Mutations in a minibinder against methylated-DNA--protein-cysteine methyltransferase

The target is a bacterial methylated-DNA--protein-cysteine methyltransferase.

Target sequence: MTTHSTHFDSPVGRLLALAANDAIIALHILGGKHPPVPAEPWLDSPRLPVFLQLRQELSEYFAGQRRRFELRLAPAGSDFQQAAWLALTRIPYGQTRSYGQQAAAIGRPAAVRAVAAANGRNPIAIVVPCHRVIAANGALTGYAGGLHNKAWLLRLEEGAA

Starting binder sequence: RPLTFEEKLRAQRSFVYAGDIRGIMRLARDMTVEQREIFWRKVHESMQEAIRDAENGGSPANQ

Predicted complex (target, then binder):
């Protein structure tokens, strides 16, 4: 199965996007933690329809014109990771949740540290909004793309009136 | 009169340094996707400059 790739610029840095089977499987901020590692060479495909949709929707998001993404996503992960990431997609634009609230939302209220670890392994930045999860005291404790970028994304969503 | 694209590319820097996200979004409102990607590269460059300035003795952001 062919993995397709493209790169493009954003306010939070240059992005690498990966897709397979007409679904986004990764969106990575270059220089961030846990970059995708190819088992095989990726095919550079900047005109793939799912990438054109991703670029359009991210363009609108960064301009304050989009609050929900309508992309087909297929992140790879364990059942626990998939549950954690699904819970992220349910946090509304402009809102935050604590790690404890996320853990409770997936029926695992004691699994706060495991949820934080799953969020750090989120393969699809921004679209799966792990930036919307913060510590109960309001601290921005971690983000694979860097804490400055996490703060910027949160301020963007607050400023999009 | 509305700003040209080149004027907007210059204007973003002061909005970035001020932390004015709404100002940045206003500049981008009528741009094409292609114009926005150029604009976003400039915004990101300005953000990196602002971070470096804060680390070298400016007022650090609360992060």
């Amino acid at each position: 199965m062919t993995t397709h790739s493209t790169h493009f610029d954003s306010p939070v840095g240059r992005l690498l996007a990966l897709a397979a089977n007409d679904a986004i499987i990764a969106l990575h901020i270059l220089g961030g933690k846990h970059p995708p590692v190819p088992a095989e060479p990726w095919l550079d495909s900047p005109r793939l329809p799912v990438f054109l949709q991703l670029r359009q929707e991210l363009s609108e998001y960064f301009a304050g014109q989009r609050r929900r993404f309508e992309l087909r996503l297929a992140p790879a992960g364990s059942d626990f990771q998939q549950a954690a990431w699904l819970a992220l997609t349910r946090i509304p634009y402009g809102q935050t949740r604590s790690y404890g609230q996320q853990a409770a939302a997936i029926g695992r209220p004691a699994a706060v540290r495991a949820v934080a670890a799953a969020n750090g392994r989120n393969p699809i930045a921004i679209v799966v909004p792990c930036h919307r999860v913060i510590a109960a005291n309001g601290a921005l404790t971690g983000y694979a793309g860097g804490l400055h970028n996490k703060a910027w994304l949160l301020r963007l969503e607050e400023g999009a009136a | 009169r509305p700003l040209t694209f080149e004027e907007k590319l210059r204007a973003q820097r002061s909005f970035v340094y001020a932390g004015d996200i709404r100002g940045i979004m206003r500049l981008a409102r009528d741009m094409t996707v292609e114009q926005r990607e150029i604009f976003w590269r400039k915004v990101h460059e300005s953000m990196q400059e602002a971070i470096r300035d804060a680390e070298n003795g400016g007022s650090p952001a609360n992060q």

Every structure and every effect on binding described here comes from computation, not experiment.

Met47, in the binder's third helix, rests against the target's Trp152. Does Met47Val sacrifice predicted binding strength? Yes, it does, so methionine stays. The binder adopts a different pose, with Val47 only grazing the target's Leu86 and Thr89. A short, branched side chain probably cannot reach the tryptophan as methionine does.

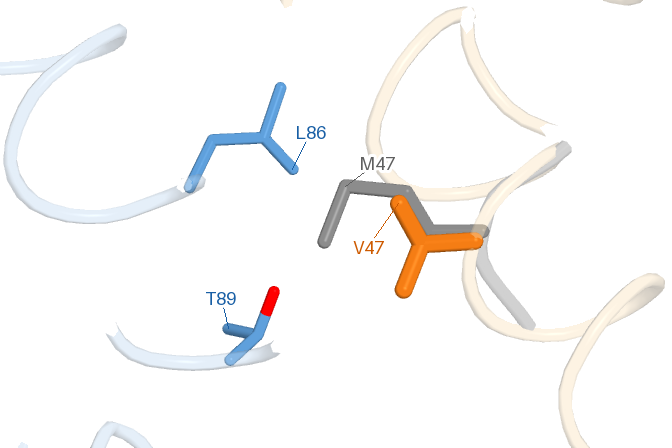
Met47Val near target Leu86 and Thr89, with the old binder laid onto the new pose, the old side chain gray, the new one orange and target residues blue. Each close-up shows one of several predicted models, with close polar atoms joined by dashes; the text counts only contacts that most of the models share.

In the binder's second helix, Met25 touches the target's Ala63, Gly64, Gly159 and Ala160, while the backbone of Arg29 hydrogen-bonds to target Gln65. Following Met25Ser and Arg29Tyr, how does the binder compare with the start? It is predicted to bind better and becomes the best design so far. Ser25 touches Ala63 and hydrogen-bonds to the backbone of target Phe62, while Tyr29 keeps the bond to Gln65 and also leans on it. Either addition might help, but this trial cannot separate them.

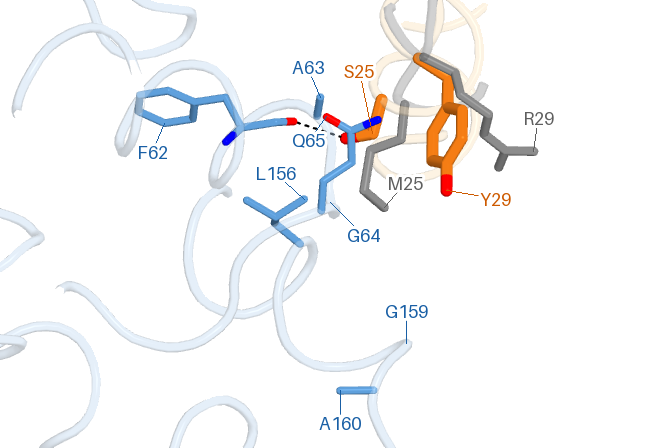
Met25Ser and Arg29Tyr beside target Phe62, Ala63, Gly64 and Gln65.

Val43, in the binder's third helix, touches the target's Pro11. Would Val43Ile hurt the binder's grip? No, predicted binding holds steady, and valine is retained. Ile43 reaches target Trp152 as well as Pro11, but the extra nonpolar contact apparently adds little.

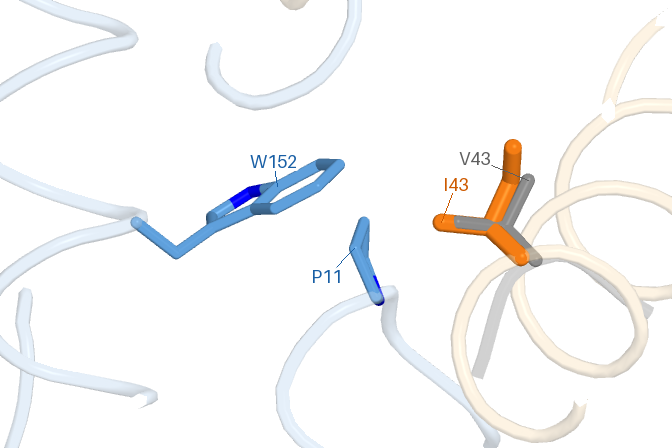
Val43Ile with target Pro11 and Trp152.

The binder's Ile21, in its second helix, nestles against the target's helical Trp152, Arg155 and Leu156, and its Tyr29 meets target Gln65. Are Ile21Phe and Tyr29Phe together a gain, a loss or neutral? They are a large predicted loss, and neither is kept. Phe21 no longer touches Leu156, and Phe29 lies against Gln65 without the backbone hydrogen bond. A rigid ring may fit poorly where isoleucine sat, though either mutation could be responsible.

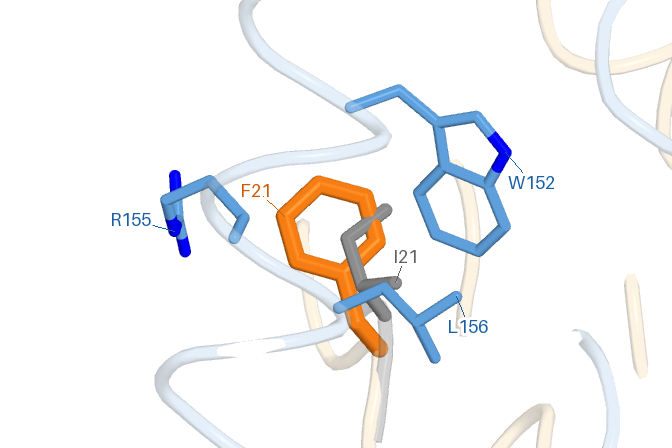
Ile21Phe with target Trp152, Arg155 and Leu156.

From the binder's third helix, Arg36 hydrogen-bonds to the target's Ser59 and Gln65. Does Arg36Leu sacrifice binding strength? Yes, predicted strength falls sharply, so arginine stays. Leu36 merely touches Ser59, and the binder's Trp40 loses contact with target Ala63. These polar partners likely need a long hydrogen-bond donor, a role leucine's side chain cannot fill.

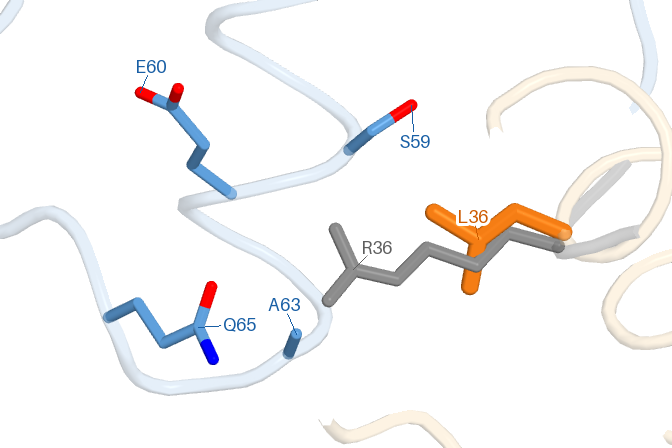
Arg36Leu among target Ser59, Glu60, Ala63 and Gln65.

Farther along that helix, His44 lies against the target's loop residues Pro11 and Gly13 and hydrogen-bonds to both backbones. Following His44Asn, how does the binder compare with the best design so far? It is predicted to bind comparably, and histidine remains. Asn44 keeps both interactions with Pro11 but lets go of Gly13, suggesting that a smaller polar side chain can do the main job here.

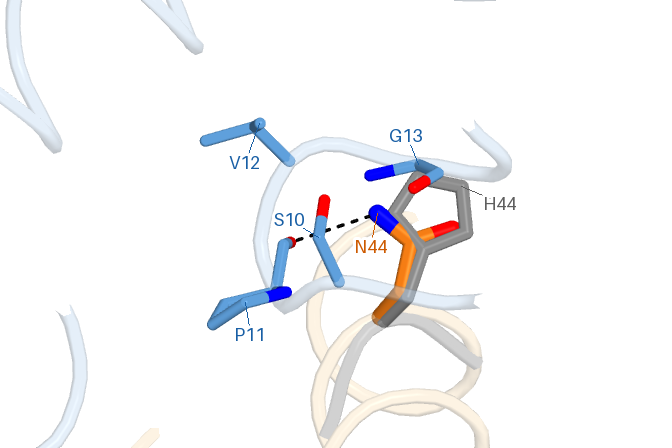
His44Asn beside the target loop from Ser10 to Gly13.

The binder's Trp40, also in the third helix, sits against the target's Ser10, Pro11, Phe62 and Ala63. Would Trp40Phe hurt the grip? No, it improves the modelled grip and is carried forward. Phe40 keeps all those partners except Ala63, while binder Arg36 now settles against target Ser59 and Ala63, and binder Val33 against target Gln56. The smaller ring may let the helix seat more snugly.

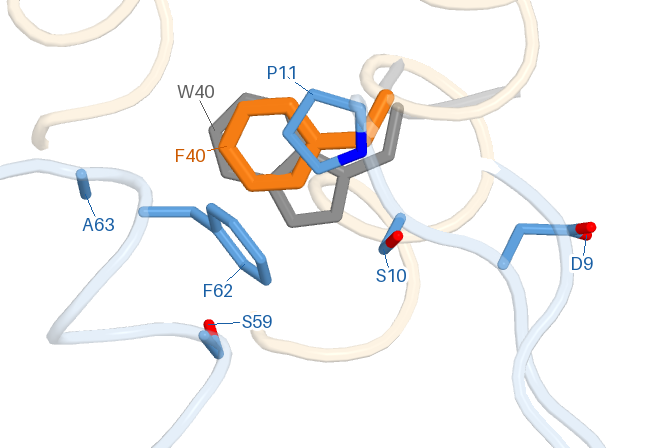
Trp40Phe with target Ser10, Pro11, Phe62 and Ala63.

The binder's Ser25 bonds to the backbone of target Phe62 and touches Ala63, while its third-helix Arg41 forms a salt bridge with target Asp9. Do Ser25Asp and Arg41Pro amount to a gain, a loss or no change? They bring a large predicted loss and are dropped. The binder cannot be placed reliably, so its new contacts are unknown. Proline removes the positive charge and may distort the helix, and aspartate may sit badly near a backbone carbonyl, but their effects cannot be told apart.

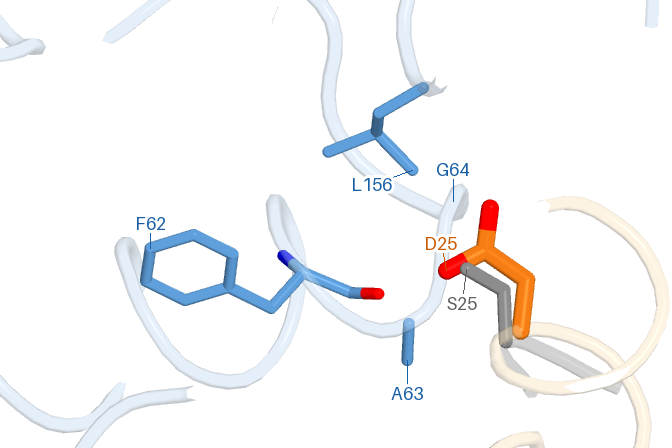
Ser25Asp near target Phe62, Ala63, Gly64 and Leu156, with the variant laid onto the earlier design's pose.

Ser25Met puts the binder's starting residue back in place of the serine that meets target Phe62 and Ala63. Does it sacrifice binding strength? No, predicted strength is preserved, and serine stays. Met25 lacks the hydrogen bond but touches the target's Ala63, Gly64, Leu156 and Ala160, so broader packing may compensate.

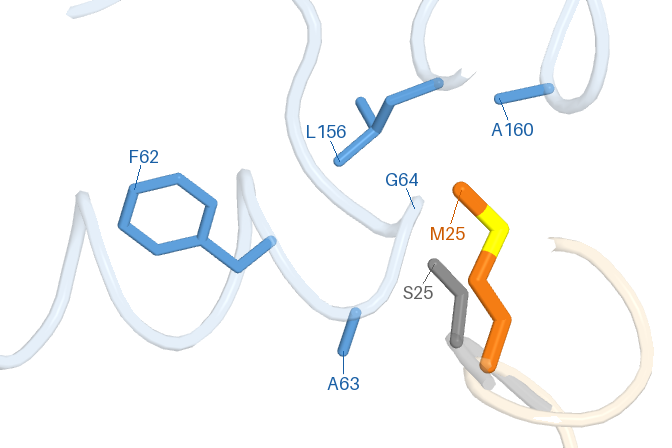
Ser25Met with target Phe62, Ala63, Gly64, Leu156 and Ala160.

The binder's Tyr29 leans on target Gln65 and bonds to it through its own backbone. Following Tyr29Arg, how does binding compare with that of the best design so far? It is computed to be about the same, and tyrosine remains. Arg29 keeps only the backbone bond, so the ring's packing seems dispensable. With Phe40 present, undoing either half of the earlier pair at positions 25 and 29 costs little, leaving that pair's gain unexplained.

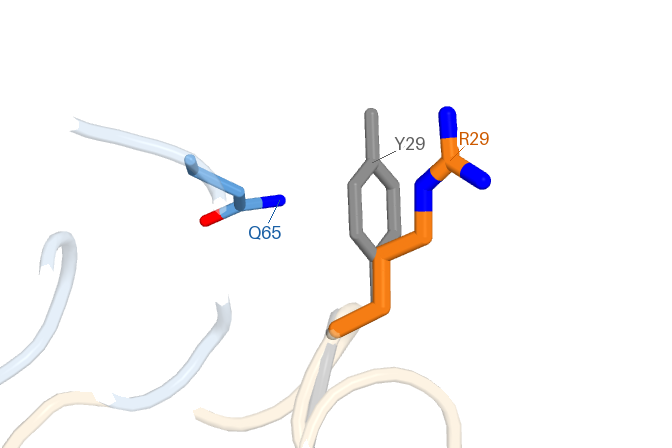
Tyr29Arg beside target Gln65.

The binder's Phe40 touches the target's Ser10, Pro11 and Phe62, and its His44 holds the target loop from Pro11 to Gly13. Would Phe40Met with His44Val hurt the grip? Yes, predicted binding weakens greatly, and both are set aside. No dependable pose emerges. Valine's side chain cannot hydrogen-bond and methionine offers Pro11 no flat ring, so either or both could be at fault.

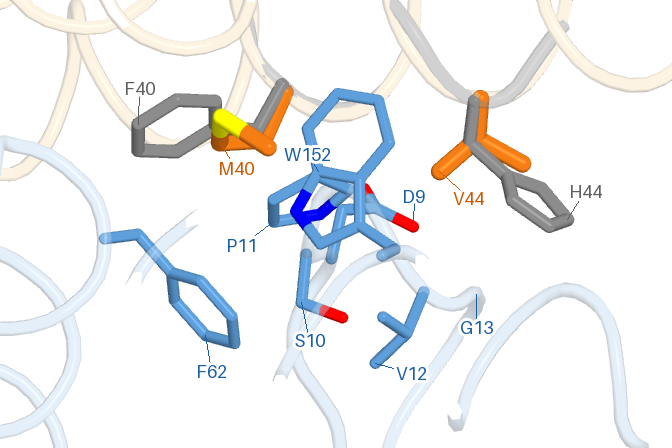
His44Val and Phe40Met near target Pro11, Val12, Gly13 and Phe62, with the variant laid onto the earlier design's pose.

Ser25Asn swaps the binder's hydroxyl beside target Phe62 and Ala63 for an amide. Is that a gain, a loss or neutral? The prediction is neutral, so serine is kept. Asn25 touches Ala63 without bonding to Phe62, again suggesting that this hydrogen bond is optional.

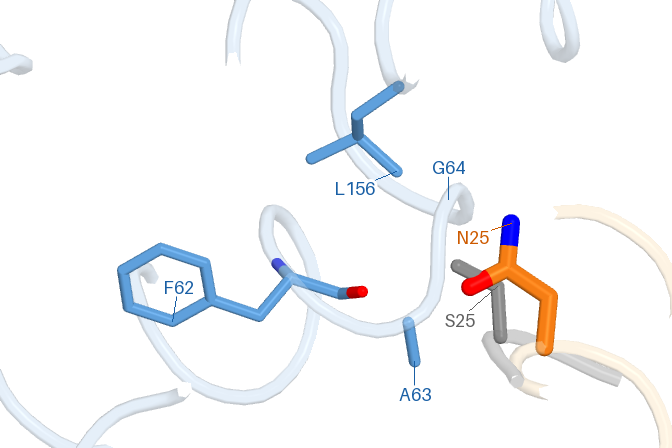
Ser25Asn with target Phe62, Ala63, Gly64 and Leu156.

Ser25Gln puts a longer amide where the binder's serine meets target Phe62 and Ala63. Does it sacrifice binding strength? No, predicted strength improves, making this the best design so far. Gln25 has the same hydrogen bond and packing partner as serine. Elsewhere, binder Glu37 gains contact with target Phe8 while some other packing disappears. Glutamine's reach may allow a more comfortable seating, but the contacts do not clearly explain the gain.

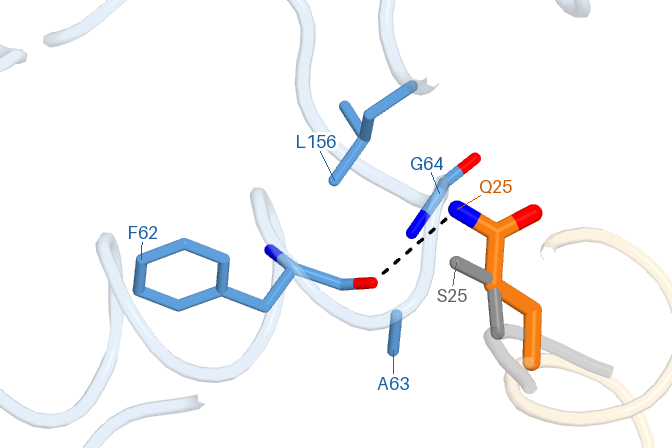
Ser25Gln with target Phe62, Ala63, Gly64 and Leu156.

The binder's Phe40 still lies against the target's Ser10, Pro11 and Phe62. Following Phe40Tyr, how does the binder compare with the best design so far? It is expected to bind comparably, and phenylalanine stays. Tyr40 keeps those contacts and adds hydrogen bonds to the backbones of target Ser59 and Ala63. However, binder Arg41 loses its salt bridge to target Asp9, which may offset them.

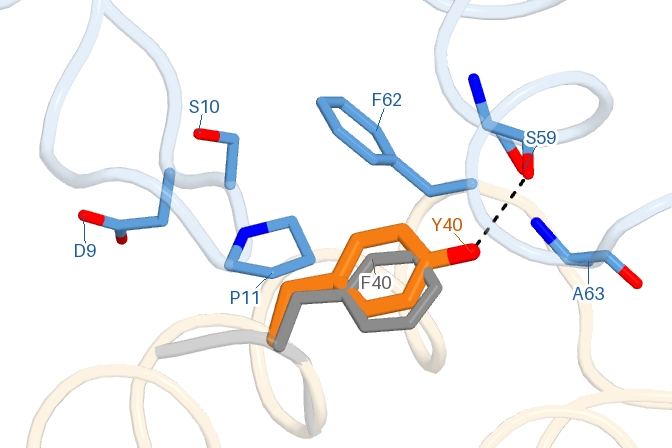
Phe40Tyr among target Asp9, Ser10, Pro11, Ser59, Phe62 and Ala63.

Val33, early in the binder's third helix, touches the target's helical Arg55, Gln56 and Ser59. Would Val33Thr hurt the grip? No, modelled binding holds steady, and valine remains. Thr33 keeps Arg55 and Ser59, though not Gln56. Threonine is shaped much like valine, and these polar neighbors probably tolerate its hydroxyl.

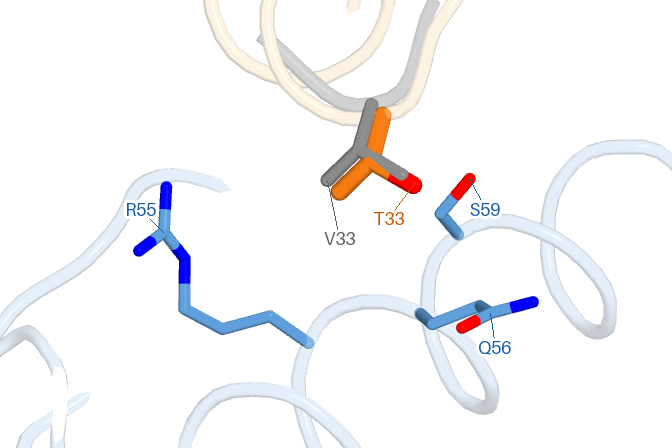
Val33Thr with target Arg55, Gln56 and Ser59.

In the same binder helix, Glu37 touches target Phe8 and forms a salt bridge with target Arg55, while Phe40 meets the target's Ser10, Pro11 and Phe62. Are Glu37Asp and Phe40Met a gain, a loss or neutral? They are a large predicted loss, and neither is adopted. Asp37 keeps the salt bridge but loses Phe8, Met40 keeps the ring's partners, and binder Val33 parts from target Gln56 and Ser59. The shorter acid or the missing ring could be to blame, since neither is tested alone.

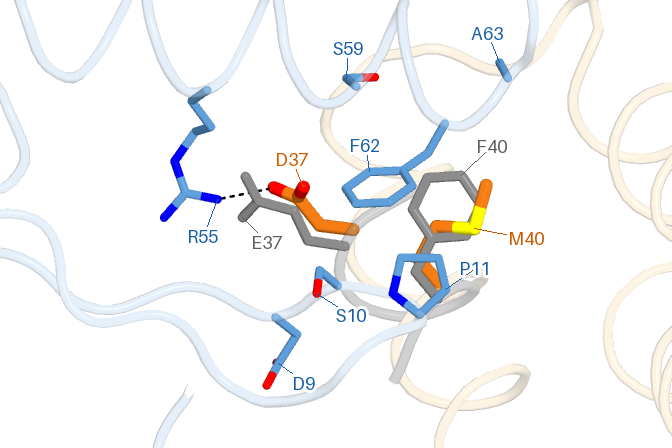
Phe40Met and Glu37Asp with target Ser10, Pro11, Arg55, Ser59 and Phe62.

The best design overall carries Met25Gln, Arg29Tyr and Trp40Phe. It is predicted to bind far better than the start, with a confidently modelled interface.

Final binder sequence: RPLTFEEKLRAQRSFVYAGDIRGIQRLAYDMTVEQREIFFRKVHESMQEAIRDAENGGSPANQ

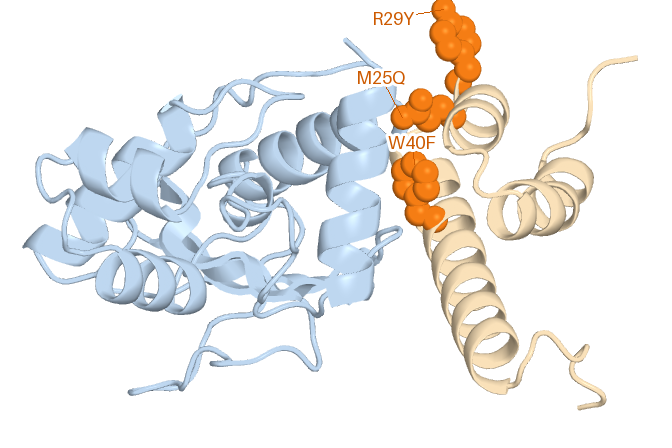
The whole final complex, with the target pale blue, the binder pale orange and the side chains that differ from the start as orange spheres.

What, then, does this target want from a binder? The predictions favor a single aromatic ring at binder position 40, phenylalanine or tyrosine, against target Pro11 and Phe62. They favor arginine at 36 for hydrogen bonds to target Ser59 and Gln65, methionine at 47 to reach target Trp152, and glutamine at 25 beside the Phe62 backbone. At 44, either histidine or asparagine can bond to the target's loop. The best design also retains nonpolar Ile21 against target Trp152 and Leu156, and salt bridges from Glu37 and Arg41 to target Arg55 and Asp9, though none of these is varied alone. Binder positions 29, 33 and 43 tolerate the single swaps tried.

The predictions argue against leucine at 36 and valine at 47. They also counsel caution, on the evidence of paired mutations only, with phenylalanine at 21 or 29, aspartate at 25 or 37, methionine at 40, proline at 41 and valine at 44.